User: The target is a bacterial nucleotidyltransferase: MEGKNSRWQFRLKSHSDALASIEEIIPRYKDLNELEKDGLVQRFEFTVELVWKVMQDYLRETGYQGLSGPRPVIIQMGADGLIDPFMWNEILSTRNELSHIYDEDRSREHLDHIIFDYIPTLQQFQNKMLNLV

The starting minibinder is: SAYLDRLWDEFYDAAMRVMGDFSSSEELMRLSIRAYRLYEKARKAYERGDTAEAERVERSLRRAIDAIRERMAELAQ

Here is the predicted structure of the unmutated complex.
């Protein structure tokens, strides 16, 4: 059996480590100062980029070709039953909005969604992909 | 690009280690987002086929990643 670690599996481990660091903050997220909130938003942005790269690497390994950029990747992962593509479209839209906005009040509008909707979705993805190993 | 993928992995490791207790250093946060924006610029340049621009940006990204690591090493002393 080809049980070797592939690139998507290696990146999944990096995602697990990053997710654990975010999970340590969640119990006190209401007490975060402004710098800590900005840091949480940054980590979310970086982690979303990593996760769709995991998806792309996985799809390439299973034979899909020419999936360039995150939207085609999300569509195919949803078609394969591995993610909720509606939630992931929302995650990507939020990440893209954050890239264009350095208004702190607007960035903080997303914190409740990040904590209560998007982080659990990242956790579900992690668990789903670990079951494929 | 294989090189850009390696730079991403190096950036991600550096940026996420910086924030063990979540962004206690404004300077490290600014260095991290600067490196991320350089990564985005290089990725988009490759997507549109502008290899020369992508390679120029990769050199800046390399320097930005090194700046994160250097500052972390200084703070650890």
């Amino acid at each position: 059996m080809e049980g070797k670690n592939s690139r998507w599996q290696f990146r999944l481990k990096s995602h697990s480590d990053a997710l654990a660091s975010i999970e340590e903050i969640i119990p006190r997220y209401k007490d975060l100062n402004e710098l800590e909130k900005d840091g949480l938003v940054q980590r979310f942005e970086f982690t979303v980029e990593l996760v769709w790269k995991v998806m792309q690497d996985y799809l390439r390994e299973t034979g899909y070709q020419g999936l360039s950029g995150p939207r085609p990747v999300i569509i195919q992962m949803g078609a394969d039953g591995l993610i909720d593509p509606f939630m992931w479209n929302e995650i990507l839209s939020t990440r893209n909005e954050l890239s264009h906005i350095y208004d702190e009040d607007r960035s903080r509008e997303h914190l409740d969604h990040i904590i209560f909707d998007y982080i659990p979705t990242l956790q579900q993805f992690q668990n789903k992909m670990l079951n494929l190993v | 690009s294989a090189y850009l993928d390696r730079l991403w992995d190096e950036f991600y490791d550096a940026a996420m280690r910086v924030m063990g207790d979540f962004s206690s250093s404004e300077e490290l946060m600014r260095l991290s987002i600067r490196a991320y924006r350089l990564y985005e610029k290089a990725r988009k340049a490759y997507e549109r086929g502008d290899t020369a621009e992508a390679e120029r940006v990769e050199r800046s990204l390399r320097r930005a990643i090194d700046a994160i690591r250097e500052r972390m090493a200084e703070l650890a002393q």

Model: All structures and binding effects here are computed, not measured.

User: The binder's S23 rests against target L35, which S24 only grazes. Does S to P at position 23, with S to D at position 24, weaken binding?

Model: Yes, predicted binding falls sharply, and no reliable complex emerges. Proline and a new charge may disturb the loop between the binder's first two helices. The starting design remains the parent sequence.

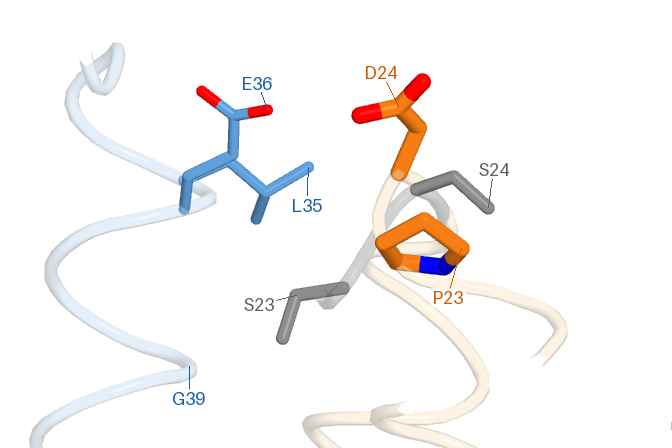
The changes at 23 and 24, overlaid on the parent pose near target L35, E36 and G39, with old side chains gray, new ones orange and target residues blue. Dashes in these pictures mark polar contacts in a single prediction; a bond that most other predictions lack is treated as absent in the text.

User: Does S to D at position 24, with M to L at position 29, strengthen the hold? M29, in binder helix 2, touches target L35, D38, G39 and Q42.

Model: No, modelled binding gets much weaker, so both are dropped. The binder's placement is too uncertain for contacts to explain why.

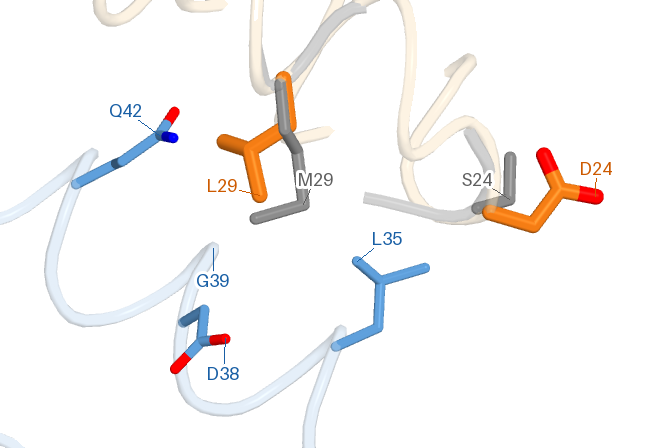
D24 and L29 overlaid on the parent pose, with target L35, D38, G39 and Q42.

User: Binder R37 forms a salt bridge with target E45 and touches S99, which binder E40 brushes. Is a variant with R to Q at position 37 and E to A at position 40 a stronger binder?

Model: No, it is predicted to be far weaker, without a dependable pose. Glutamine cannot keep the salt bridge, a plausible cost, though the alanine may also matter.

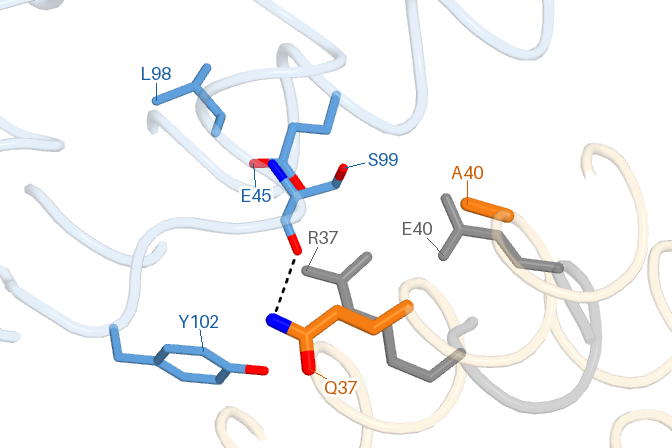
Q37 and A40 with target E45, L98, S99 and Y102.

User: Binder F22, in the loop, lies against target I25, G39, L40 and R43. Is the effect of F to E at position 22, with E to W at position 40, positive, negative or null?

Model: Strongly negative for predicted affinity, and the pose is uncertain. Glutamate may suit that partly hydrophobic patch poorly, or tryptophan may crowd the area near target S99.

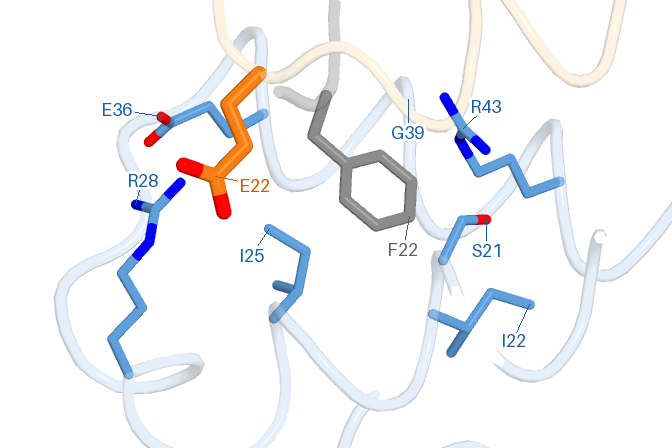
The change to E22 overlaid on the parent pose, near target I25, E36, G39 and R43.

User: Y12, in binder helix 1, contacts target S14, F46 and L50 and hydrogen-bonds to T47. Does Y to R at position 12, with E to F at position 40, damage the interface?

Model: Yes, computed binding suffers badly, leaving no trustworthy pose. Arginine puts a charge where a ring meets hydrophobic side chains, a likely problem, although F40 could contribute.

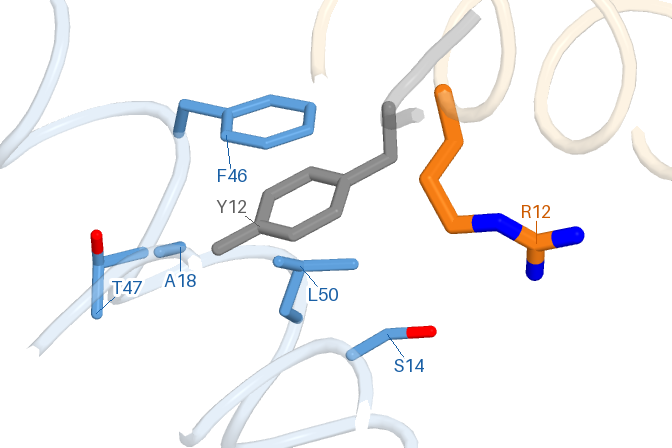
The change to R12 among target S14, F46, T47 and L50.

User: Back in the binder's loop, which faces target I25 and L35, does F to H at position 22, with S to D at position 23, weaken binding?

Model: Yes, greatly, in the prediction, and the binder finds no clear placement. A more polar loop may cover those hydrophobic residues less well.

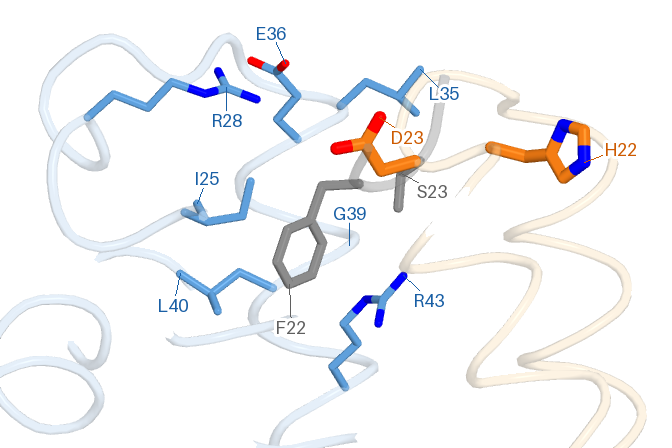
H22 and D23 overlaid on the parent pose, near target I25, L35, E36 and R43.

User: Does S to V at position 23, beside target L35, with R to H at position 37, opposite target E45, strengthen the hold?

Model: No, expected binding is far weaker, with no reliable pose. Histidine is short and mostly neutral, so it probably gives up the salt bridge, as glutamine does. Valine's share is unknown.

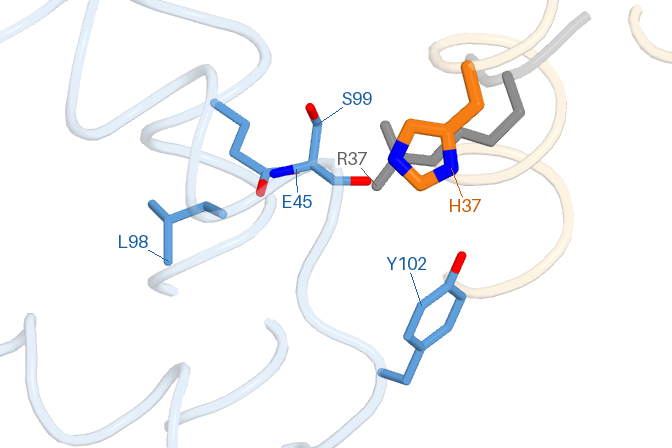
The change to H37 near target E45, L98 and S99.

User: Binder D5 forms salt bridges with target R7, R11 and K53, and F22 still covers the patch around target I25. Is a variant with D to E at position 5 and F to L at position 22 a stronger binder?

Model: Yes, it is predicted to be stronger and becomes the parent sequence. E5 keeps the bridges to R11 and K53, adds a backbone hydrogen bond with R11, and now just rests against R7. L22 touches target I25 and E36, and binder Y39 gains packing against K53. Keeping an acid at 5 and a hydrophobe at 22 may allow a better fit, but neither change can be credited alone.

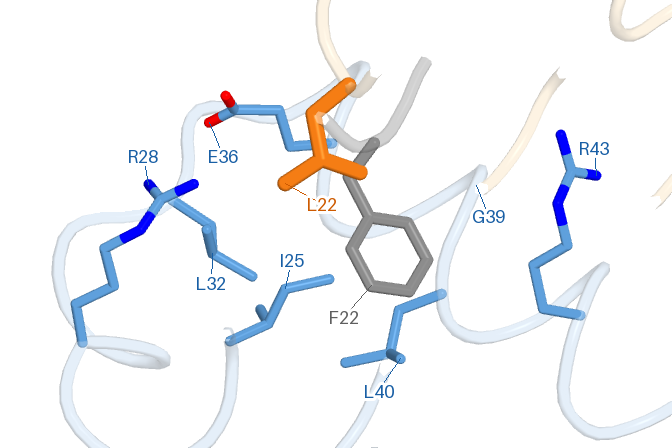
The change to L22 near target I25, E36, L40 and R43.

User: Binder S1 has no lasting target contact, while M16 sits against target A18 and R43. How does S to Q at position 1, with M to R at position 16, affect affinity?

Model: The computed effect is strongly negative, with no convincing complex. Arginine at 16 may be repelled by target R43 and replace useful hydrophobic contact.

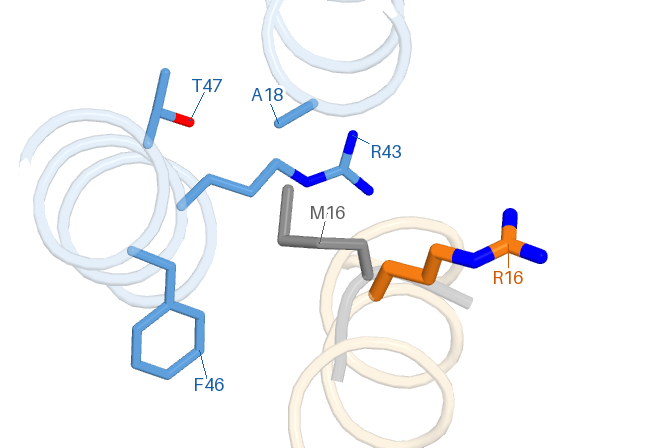
The change to R16 near target A18, R43, F46 and T47.

User: Binder M19 touches target I22 and R43, and binder S32 touches target F46. Does M to F at position 19, with S to K at position 32, damage the interface?

Model: Yes, modelled binding suffers heavily and the pose is unresolved. A rigid ring may not fit where methionine bends, or lysine may be too long and charged beside F46.

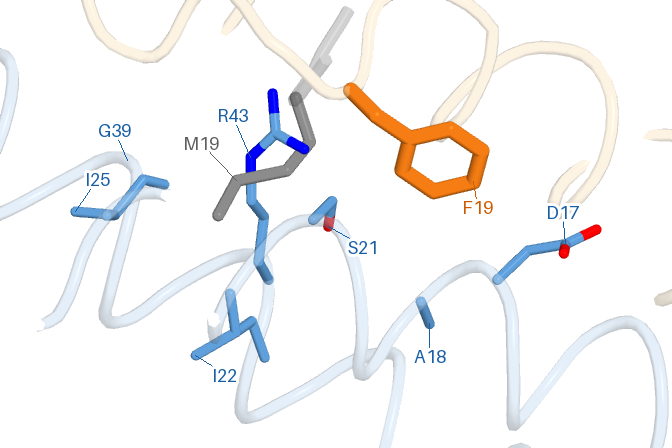
The change to F19 near target A18, I22, I25 and R43.

User: Binder E5 pairs with target R11 and K53, and W8 lies against target E49, L50 and K53. Does E to D at position 5, with W to F at position 8, weaken binding?

Model: No, it strengthens predicted binding, and this variant is the new parent sequence. D5 regains its bridge to R7 alongside the other two, F8 touches the same residues as tryptophan, and binder I33 picks up target Q42. The smaller ring may seat helix 1 better, though the restored bridge could also help.

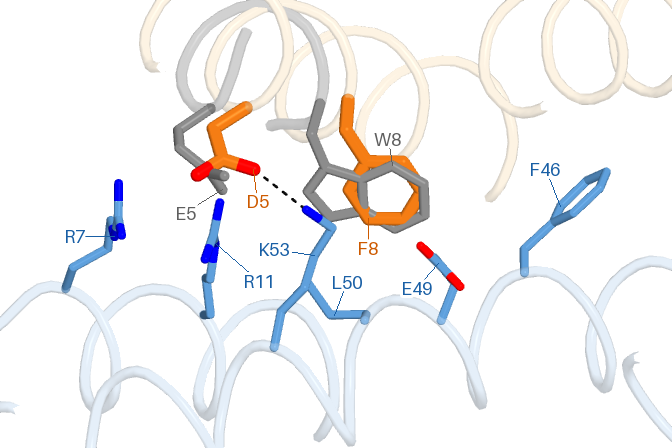
D5 and F8 with target R7, R11, E49, L50 and K53.

User: Binder S24 now has no stable contact, and M29 touches target L35, D38 and G39. On this parent sequence, does S to D at position 24, with M to L at position 29, strengthen the hold?

Model: No, predicted binding stays roughly where it was, so the parent sequence stands. D24 grazes L35. L29 trades D38 for packing and a backbone hydrogen bond with Q42, while binder M19 loses its Q42 contact and its backbone hydrogen bond to target R43. These may cancel out. The same pair is very costly in the starting design, so its effect depends on the surrounding sequence.

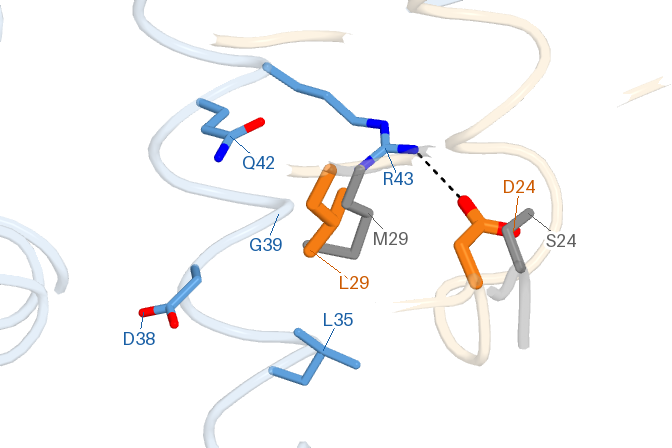
D24 and L29 with target L35, D38, G39, Q42 and R43.

User: Binder E40 sits near the like-charged target E45. Is a variant with E to R at position 40, plus M to L at position 29 by target L35, a stronger binder?

Model: No, it is computed to be much weaker. L29 keeps methionine's contacts and adds Q42. R40 hydrogen-bonds to target N96 and S99 but presses against the positive R95. Binder R43 gains target W52, yet binder R37 loses its bridge to E45 and Y12 its packing on T47. Since L29 is tolerated alongside D24 here, R40 is the likelier cause, perhaps by shifting helix 2.

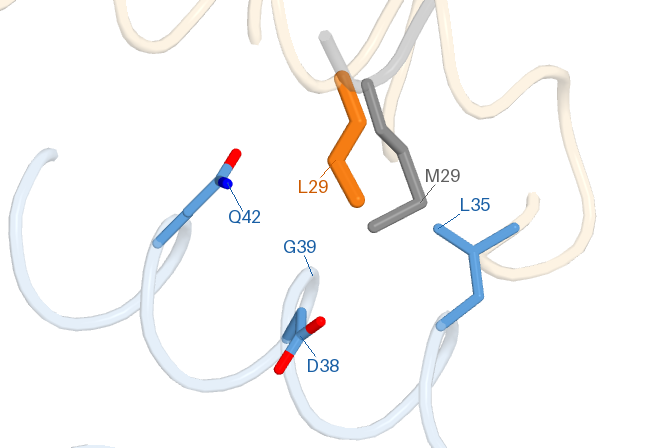
The change to L29 near target L35, D38, G39 and Q42.

User: Binder Y39 hydrogen-bonds to target E49 and K53, while K44 skims target S99 and H100. Is Y to H at position 39, with K to A at position 44, positive, negative or null?

Model: Very negative in the prediction, with no settled pose. Histidine may be too short to replace tyrosine's hydrogen bonds, though the lost lysine could count too.

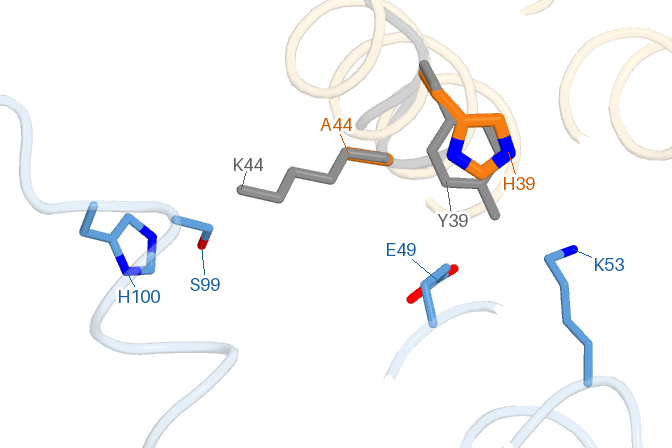
H39 and A44 overlaid on the parent pose, with target E49, K53, S99 and H100.

User: Binder M16 touches target A18, R43 and F46. The binder's own R43 forms a salt bridge with target E49, near target R95. Does M to H at position 16, with R to H at position 43, damage the interface?

Model: Yes, binding is expected to suffer severely, and no reliable pose forms. Hydrophobic packing and a salt bridge are probably both lost, outweighing any relief from repulsion by R95.

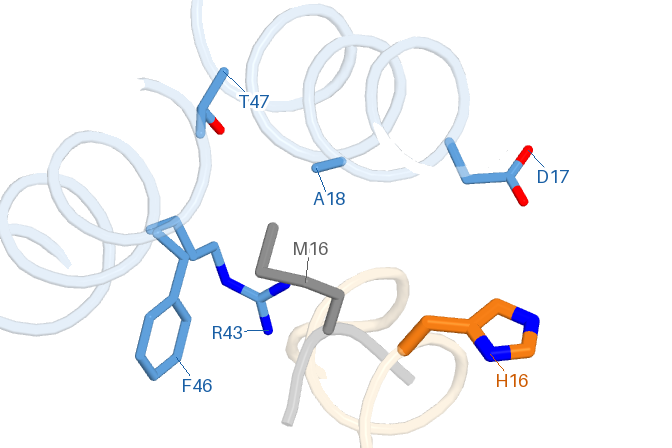
The change to H16 near target A18, R43 and F46.

User: Binder Y12 hydrogen-bonds to target T47 and, like M16, touches target A18 and F46. Does Y to F at position 12, with M to D at position 16, weaken binding?

Model: Yes, modelled binding is far weaker. F12 keeps its other partners but loses T47, and D16 hardly reaches target R43. Binder D5 also loses its bridge to R11, and I33 its contact with F46, although E40 is no longer close to target E45. The missing hydroxyl and the short, charged aspartate probably loosen the central packing.

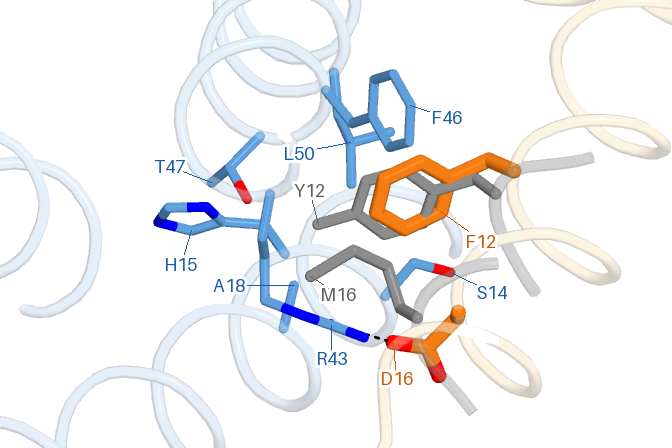
F12 and D16 with target S14, A18, R43, F46 and T47.

User: Binder D5 bridges target R7, R11 and K53, and E26 rests on target L35. Does D to Q at position 5, with E to K at position 26, strengthen the hold?

Model: No, predicted binding drops steeply and the pose is uncertain. Neutral glutamine cannot form those salt bridges, a likely cost, though the charge reversal at 26 may add to it.

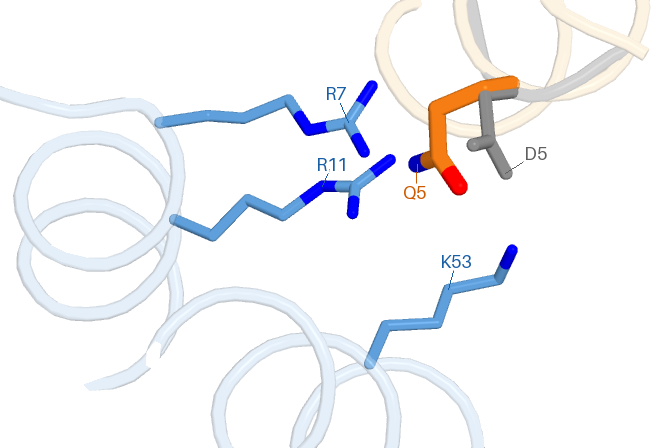
The change to Q5 overlaid on the parent pose, with target R7, R11 and K53.

User: Which design comes out best, and what does this target want?

Model: The best carries W to F at position 8 and F to L at position 22, with position 5 back to D. It has a confidently modelled interface and far better predicted binding than the start: SAYLDRLFDEFYDAAMRVMGDLSSSEELMRLSIRAYRLYEKARKAYERGDTAEAERVERSLRRAIDAIRERMAELAQ

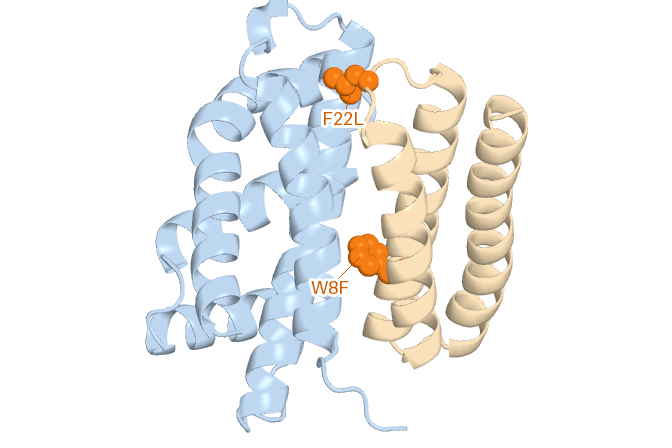
The final complex, with the target pale blue, the binder pale orange and the changed side chains as orange spheres.

Changes come in pairs, so preferences at single positions are inferences. The predictions favor a largely hydrophobic center around target F46, made of binder F11, Y12, A15, M16, M19, I33 and Y36, with a small S32 and the Y12 hydroxyl reaching target T47. Phenylalanine suits binder position 8 by target L50, leucine suits 22 by I25, and 29 takes methionine or, in some backgrounds, leucine.

Around that center, they favor acids at binder 5 and 9 for the target's R7, R11 and K53 cluster, arginines at 37 and 43 for target E45 and E49, and tyrosine at 39 for E49 and K53. They disfavor variants with charged or polar replacements at 12, 16 or 22, a lost charge at 5, 37 or 43, or arginine at 40 beside target R95.